# Shaping a minibinder for the DNA polymerase III delta subunit

How do you grip a surface where oily side chains lie among charged and polar ones? Covering a leucine or isoleucine is usually rewarding, but covering an arginine, glutamate or asparagine strips away water that the binder must somehow replace. This is the problem posed by a mostly helical site on the delta subunit of DNA polymerase III from Clostridioides.

Our binder has 64 residues and meets the site with two helices. All structures and binding outcomes here are computational predictions, and none comes from an assay.

The target sequence, which may be one domain of the protein: MKSKLLITNNYYSVKKEIEVLEKALNFKDINIEKITTKIDINDLISRIEIMPIVDSFRVLIIDINKYSSKELNVITKAISISRTCIVLSIYYTKDIFDKGDKTIVKIFQDSKIEIKKYLTIVKSEVEKILLYHNLNLNPNIFINSDNMDVVLNDIKKISSLDNNFKNYEEYLSESFNKNTFDLIDAIESKDITKAIELYKTISKTSNIIGINLTLLNHFNLMRQIQSIPKNIRNILYEREKSVKGKANYIHEFRLKILEDKAKRSTLDLEFTVNELLENDLNKNKINLEKSIVKIILRGEKIKCHY

The starting binder: NRALAKLLNEQNQLYLDTMKAIIREHRESGDDSDEAEAALEAKKSRNYAEHKVAEQAIIDEMMQ

In silico complex, binder last:
Amino acid sequence: MKSKLLITNNYYSVKKEIEVLEKALNFKDINIEKITTKIDINDLISRIEIMPIVDSFRVLIIDINKYSSKELNVITKAISISRTCIVLSIYYTKDIFDKGDKTIVKIFQDSKIEIKKYLTIVKSEVEKILLYHNLNLNPNIFINSDNMDVVLNDIKKISSLDNNFKNYEEYLSESFNKNTFDLIDAIESKDITKAIELYKTISKTSNIIGINLTLLNHFNLMRQIQSIPKNIRNILYEREKSVKGKANYIHEFRLKILEDKAKRSTLDLEFTVNELLENDLNKNKINLEKSIVKIILRGEKIKCHY
Amino acid sequence: NRALAKLLNEQNQLYLDTMKAIIREHRESGDDSDEAEAALEAKKSRNYAEHKVAEQAIIDEMMQ
Repeated sequence: MKSKLLITNNYYSVKKEIEVLEKALNFKDINIEKITTKIDINDLISRIEIMPIVDSFRVLIIDINKYSSKELNVITKAISISRTCIVLSIYYTKDIFDKGDKTIVKIFQDSKIEIKKYLTIVKSEVEKILLYHNLNLNPNIFINSDNMDVVLNDIKKISSLDNNFKNYEEYLSESFNKNTFDLIDAIESKDITKAIELYKTISKTSNIIGINLTLLNHFNLMRQIQSIPKNIRNILYEREKSVKGKANYIHEFRLKILEDKAKRSTLDLEFTVNELLENDLNKNKINLEKSIVKIILRGEKIKCHY
Repeated sequence: NRALAKLLNEQNQLYLDTMKAIIREHRESGDDSDEAEAALEAKKSRNYAEHKVAEQAIIDEMMQ
């Protein structure tokens, strides 16, 4: 085990490196220390010098973003001479070609400290995470994300939906969410041509089960909002402090959009929800294009006197 | 009150689960007759009506 500099844009890589170090200790509760704020350099050096208790080494995990180059020269020298402390230094950056990163790399290289970089989305890691969660999703959905933390969080949220009609597309990248909102808007404006064109575009990059579940969750929320008084909505959709997969949190901006849509909607929301529920029961035979047409025409059939 | 909000969430889920059961039963029967489709629609309408009554009862409790 040797001290390392970790240059990364995500917490996933940090968590993996910490887990390796934790497994190497018998008494991790007393031999691991995490320092996430800048502290006095002399104090930090003293913590590097603290002897391990029972274990053969101690682990110190530090966030180095707030230390100057001068401070890092002192810190890296103390790291390099320690025989009993393994220091995991973490530099958070979004820029894989950052020239400031080059200065930090030189300081740590001059002290002969190993450097690891985790700055890119690795498609094979996405495939492994999807398999671990038993998800049959196209990994290419996630490769446009900025980092693995976003991908991991999105996959974790989606995996909690297997028993429910939660809108998992809201946990995906910005580009997917925009196209899905455009499809919803086209359905609500009863524009069959635009709705079918948008559906065909989205279906090239997203599976039909996911699109159906997104529509179902959206229109079911609109159906609920039509019957629930505003003061009750504030209690029902408010953020809980504990993070649970069944929390009904809706951000106030999104809730306002849903409220406006529910108020103005001319869709038969009960029929719409039931059509999409039937699709969810027939996952291997979904014809969502046909369902979109049926949903749009449902209200027109009632008004039509041909 | 969070207890009543939880009940309202459970009632919304019960509506969907009951609707799924109604649709699944019809699908598994394999009966596409006009009578079977009319019975399906009647069951859907009754489930919706019963849901609205139960939902409103919970809402009324929360407003008091």

Each trial makes one or more swaps in the current lead, the best design so far. Swaps always refer to the binder.

## Trial 1: Y15R, L16H and I23T

On helix 1, Tyr15 rests against the target's Arg223, Leu16 against its Asn220, and Ile23 against its Glu278 and Leu281. Is replacing them with arginine, histidine and threonine favourable or unfavourable for binding?

Strongly unfavourable, by prediction. The variant cannot be placed reliably on the target, so its contacts are unknown. Lost nonpolar surface or repulsion from Arg223 could contribute, but no swap can be singled out.

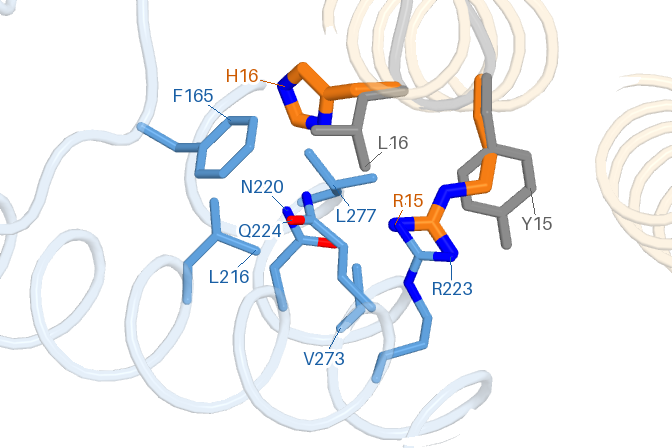
L16H and Y15R laid onto the earlier design's pose near target Asn220 and Arg223, with old side chains gray, new ones orange and target residues blue. Here and below, any dashes link polar atoms that lie close in one sampled model; a bond that most other predictions lack is treated as absent in the text.

## Trial 2: K20R

Lys20, on helix 1, lies across the target's Leu277 and Leu281. Does the K20R variant still hold onto the target as well as before?

Yes, it is predicted to hold about as well, and the current lead stays. Arg20 covers the same leucines, suggesting that either side chain's hydrocarbon stem can do the job.

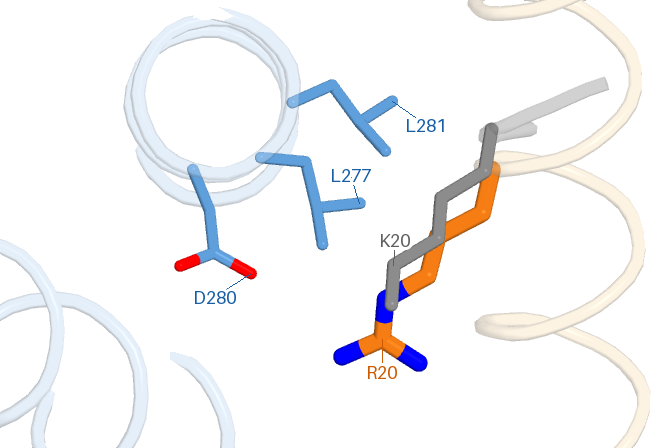
K20R with target Leu277, Asp280 and Leu281.

## Trial 3: R2H, L16R and K44Y

On helix 1, Arg2 forms a salt bridge with target Glu238 and Leu16 touches target Asn220. Lys44, on helix 2, grazes target Glu270 and Asn274. Would histidine, arginine and tyrosine at these respective positions mature affinity?

No, predicted affinity erodes sharply, and no dependable bound arrangement emerges. A weakened salt bridge or a charge at position 16 might be responsible, though the effects cannot be separated.

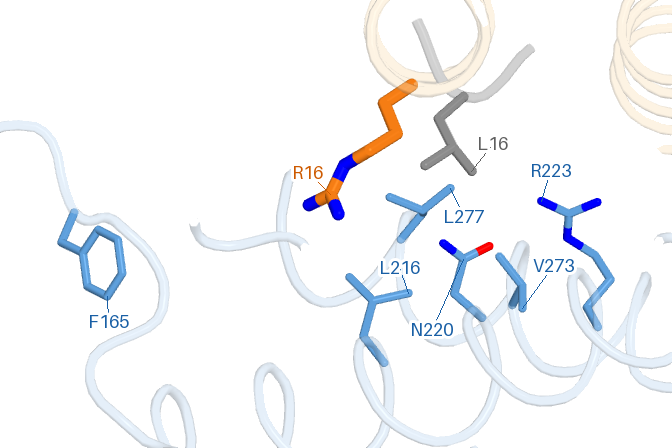
L16R among target Leu216, Asn220, Arg223, Val273 and Leu277.

## Trial 4: R2G, I23V and K44R

Here glycine replaces Arg2, the partner of target Glu238. Valine replaces Ile23 beside target Glu278 and Leu281, and arginine replaces the lightly engaged Lys44. Is this combination favourable or unfavourable?

Unfavourable for predicted binding. Arg44 gains a salt bridge to Glu278 and Val23 keeps its neighbours, but Gly2 has no lasting contact. Binder Asn12 also shifts from target Gln224 to Arg223. Losing the Glu238 pairing or shortening residue 23 may outweigh the gains.

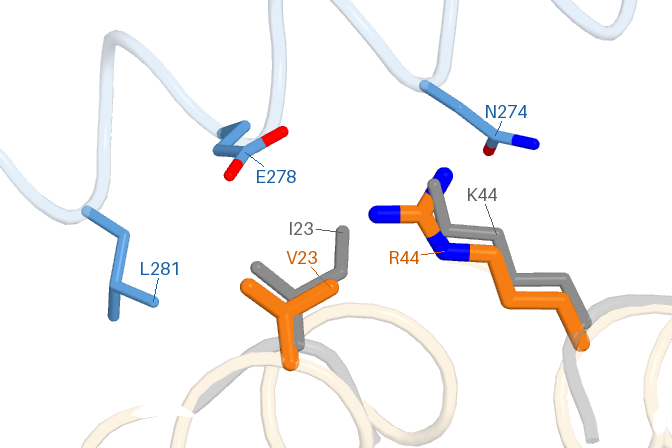
I23V and K44R with target Asn274, Glu278 and Leu281.

## Trial 5: L16Y

Leu16, next to target Asn220, now changes alone, to a larger, aromatic tyrosine. Does the variant hold on as well as before?

No, it is expected to hold less well. Its placement is too uncertain for contacts to explain why, although the ring may be too bulky for this spot.

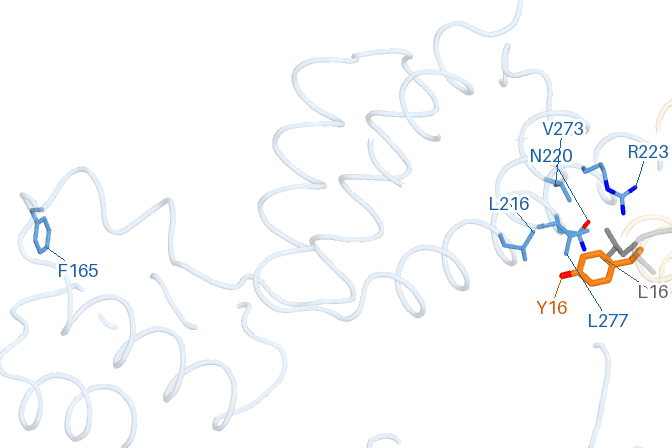
L16Y among target Phe165, Leu216, Asn220, Arg223 and Leu277.

## Trial 6: M62E

Met62, near the end of helix 2, leans on target Ile232. Would a glutamate here be an affinity-maturing change?

No, it erodes computed affinity. Glu62 finds no stable partner, and binder Asn9 loses its hydrogen bond to target Asn248. Gains elsewhere, including a salt bridge from binder Lys44 to target Glu278, do not compensate. A carboxylate is probably a poor cover for an oily isoleucine.

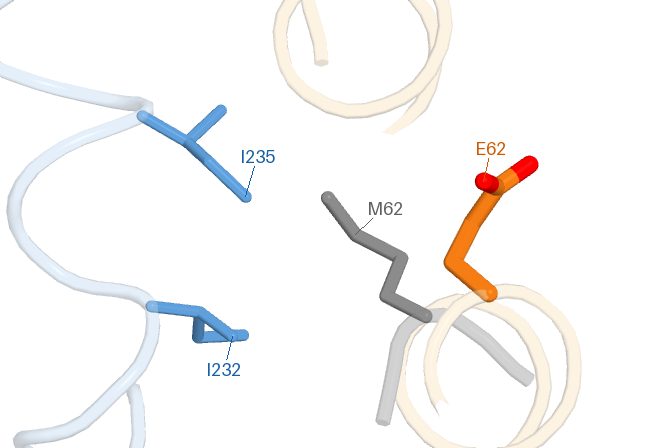
M62E with target Ile232 and Ile235.

## Trial 7: N12D

Asn12, on helix 1, sits against target Gln224. Aspartate has nearly the same shape but carries a negative charge. Is N12D favourable or unfavourable for binding?

Favourable, by prediction, and it joins the current lead. Asp12 forms a salt bridge with target Arg223 and hydrogen-bonds to Gln224 while still resting against it. Nearby, binder Tyr15 gains a hydrogen bond to target Glu270, and Leu16 eases away from target Asn220. The likely benefit is a complementary charge delivered without extra bulk.

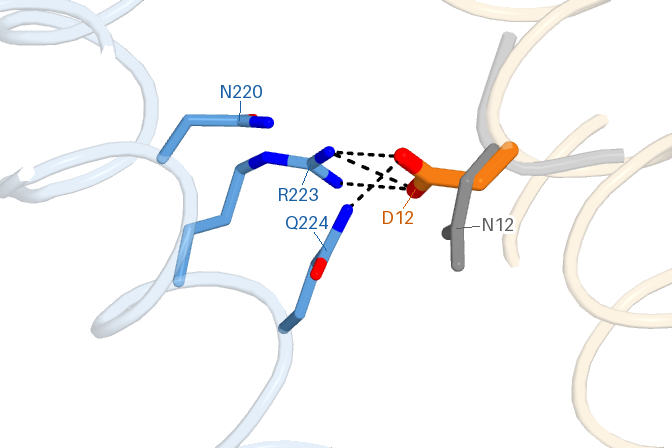
N12D with target Asn220, Arg223 and Gln224.

## Trial 8: M19V

Met19, on helix 1, contacts target Asn274 and Leu277. With a shorter, branched valine there, does the binder hold on as well?

Yes, and it is predicted to hold even better, so M19V is carried forward with N12D. Val19 keeps the same neighbours. Binder Tyr15 moves its hydrogen bond from target Glu270 to Asn274, and binder Arg24 reaches target Leu281. A compact side chain may let the helix settle more comfortably, with less flexibility to surrender on binding.

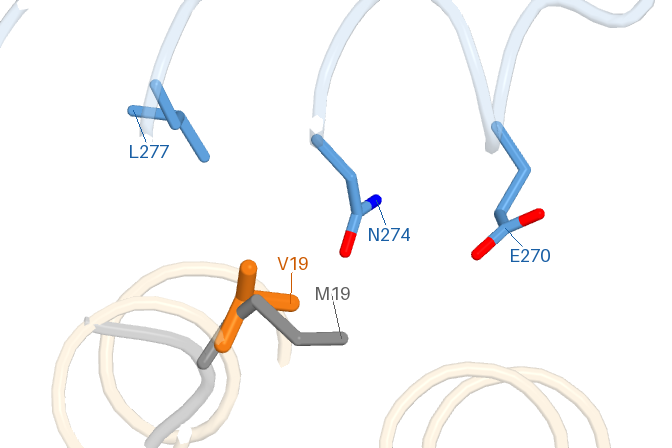
M19V with target Glu270, Asn274 and Leu277.

## Trial 9: M62F

We return to Met62 and its contact with target Ile232. Phenylalanine is also nonpolar, but broader and stiffer. Would this swap mature affinity?

No, modelled affinity falls. Phe62 makes no persistent contact. Binder Leu4 gains target Ile235, but Leu8 parts from target Leu236 and Met63 from target Asn231. Since both a charge and a ring fare poorly here, methionine's combination of oiliness and pliability may be what fits.

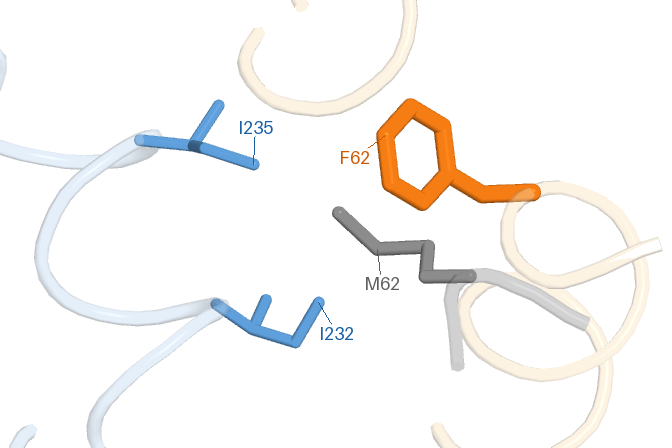
M62F with target Ile232 and Ile235.

## Trial 10: L16E

In the current lead, Leu16 only brushes target Asn220, Arg223, Val273 and Leu277. Is glutamate here favourable or unfavourable?

Very unfavourable for predicted binding. Glu16 hydrogen-bonds to Asn220, yet distant contacts disappear: binder Arg2, Met62 and Met63 release target Glu238, Ile232 and Asn231, respectively. Burying a charge in partly nonpolar surroundings may cost more than the hydrogen bond repays, and may shift the whole binder.

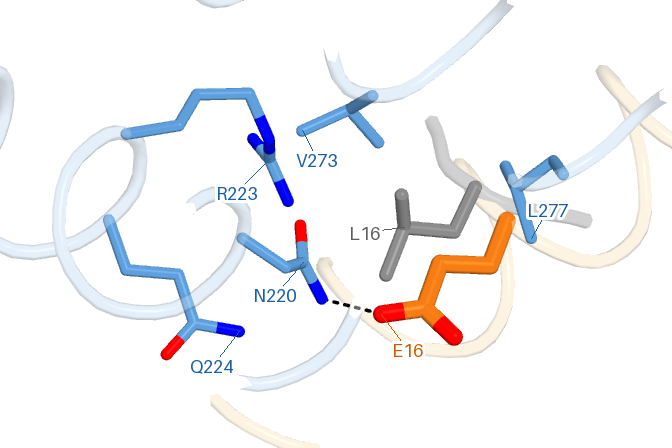
L16E among target Asn220, Arg223, Gln224, Val273 and Leu277.

## Trial 11: Y15E

Tyr15 lies along target Arg223 and hydrogen-bonds to target Asn274. Does a variant with glutamate in its place hold on as well?

No, its computed hold is weaker. Glu15 makes a salt bridge with Arg223, but binder Asp12 loses its own, and Val19 slips off Asn274. New salt bridges farther along helix 1 do not rescue it. The swap apparently gives up a useful ring only to compete for an arginine that already has a partner.

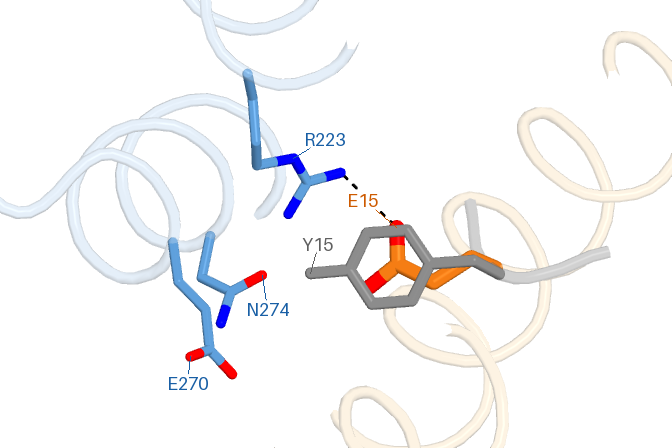
Y15E with target Arg223, Glu270 and Asn274.

## Trial 12: M63Q

Met63, at the tip of helix 2, touches target Asn231 and Ile232. Would glutamine, similar in length but polar, mature affinity?

No, predicted affinity stays roughly flat, and the current lead keeps methionine. Gln63 merely skims target Pro229, so the old contacts probably contribute little.

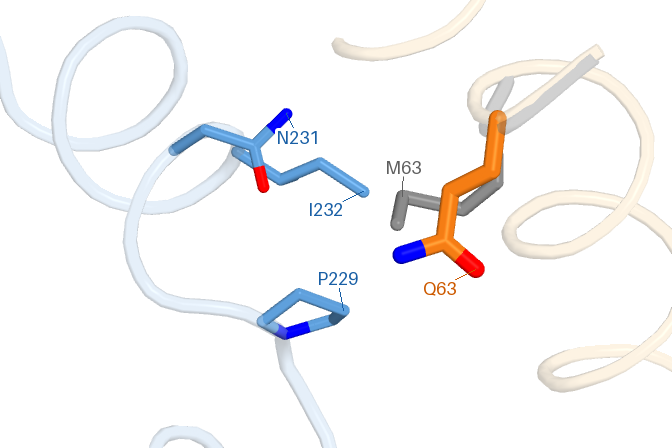
M63Q with target Pro229, Asn231 and Ile232.

## Trial 13: I23V

Ile23 now nestles among target Leu277, Glu278 and Leu281. Is trimming it by one carbon, to valine, favourable or unfavourable?

Unfavourable, according to the prediction. Val23 retains Glu278 and Leu281 but no longer reaches Leu277, although binder Ala5 picks up target Leu236. Isoleucine seems to fill this space better, which may also have mattered in trial 4.

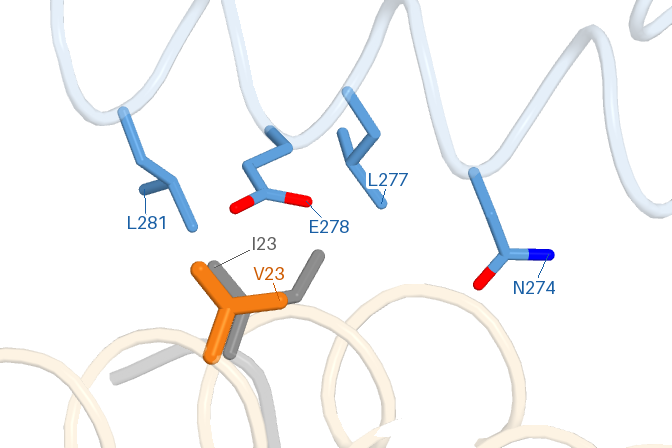
I23V with target Asn274, Leu277, Glu278 and Leu281.

## Trial 14: E55W

Glu55, on helix 2, hydrogen-bonds to target Ser227. Does the binder hold on as well with tryptophan there?

No, it is modelled as holding less well. Trp55 presses against target Ser227 and Ile228 and hydrogen-bonds to the serine's backbone. Binder Leu4 and Ala5 gain contacts, but Arg2, Leu8 and Met62 lose theirs with target Glu238, Leu236 and Ile232. The large ring may win its local fit by displacing other parts of the interface.

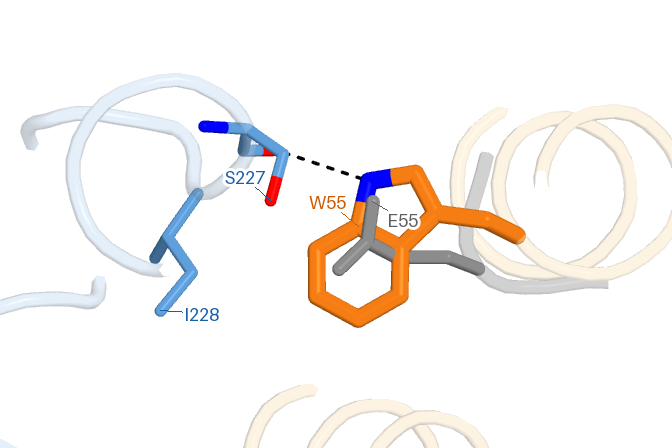
E55W with target Ser227 and Ile228.

## Trial 15: L16Y

Tyrosine is tried again at Leu16, now with Asp12 and Val19 in place and the leucine in faint contact with target Asn220, Arg223, Val273 and Leu277. Would it mature affinity in this setting?

No, it again erodes predicted affinity. This time Tyr16 settles against Asn220 and Leu277, so the contacts do not explain the loss. Taken together, the swaps here suggest a preference for a modestly sized, wholly nonpolar side chain.

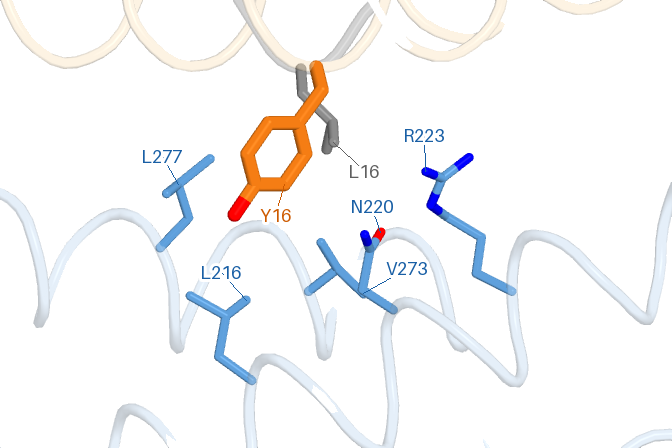
L16Y among target Leu216, Asn220, Arg223, Val273 and Leu277.

## Trial 16: R27K, Y48W and E55M

Arg27, on helix 1, hydrogen-bonds to target Asn282 and the backbone of target Leu281. On helix 2, Tyr48 rests on target Glu270 and Glu55 bonds to target Ser227. Are lysine, tryptophan and methionine, respectively, favourable or unfavourable?

Together they are favourable for predicted binding, and all three enter the current lead. Lys27 preserves the hydrogen bonds and also lies against Asn282, Trp48 spans target Arg223 and Glu270, and Met55 leans on Ser227. Binder Leu4 and Ala5 engage the target's Ile232, Ile235 and Leu236 patch, while binder Leu8, Asn9 and Arg24 give up contacts. Broader packing may explain the gain, but no single swap can take the credit.

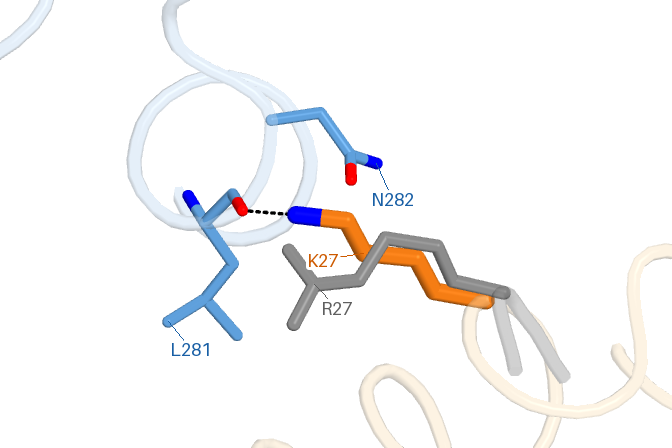
R27K with target Leu281 and Asn282.

## The design with N12D, M19V, R27K, Y48W and E55M

The best design overall carries these five swaps. It is predicted to bind far better than the start, and its interface is modelled with confidence.

Its sequence: NRALAKLLNEQDQLYLDTVKAIIREHKESGDDSDEAEAALEAKKSRNWAEHKVAMQAIIDEMMQ

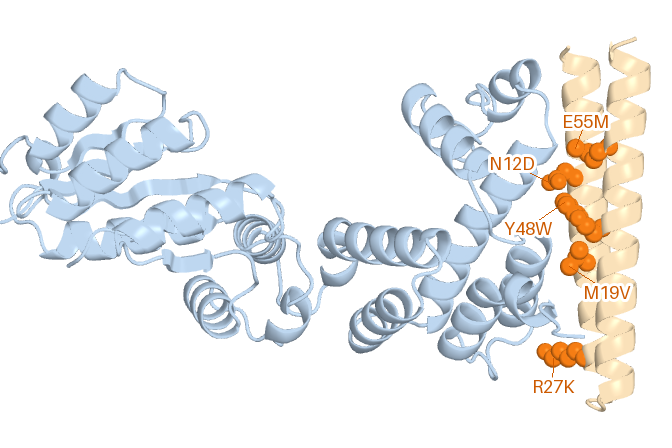
The whole final complex, with the target pale blue, the binder pale orange and side chains that differ from the start as orange spheres.

## What does this target want from a binder?

The predictions favour an interface built around target Arg223, with a short acid at binder position 12 to pair with it and aromatic rings at 15 and 48 to lie against it. Along the target's Asn274 to Leu281 stretch, they favour compact valine at 19, the fuller isoleucine at 23, and either lysine or arginine at 20. Lys27, Trp48 and Met55 are supported only as a set.

Toward the edge, the predictions favour keeping binder Arg2 paired with target Glu238, though no trial isolates that pairing, and facing target Ile232, Ile235 and Leu236 with nonpolar side chains. Position 63 tolerates glutamine. Leucine at 16 and methionine at 62 outperform every replacement tried, even though neither is a prominent contact in the final model.

The swaps to avoid, on these predictions, are a charge or ring at 16 or 62, a competing acid at 15, a shorter side chain at 23 and tryptophan at 55.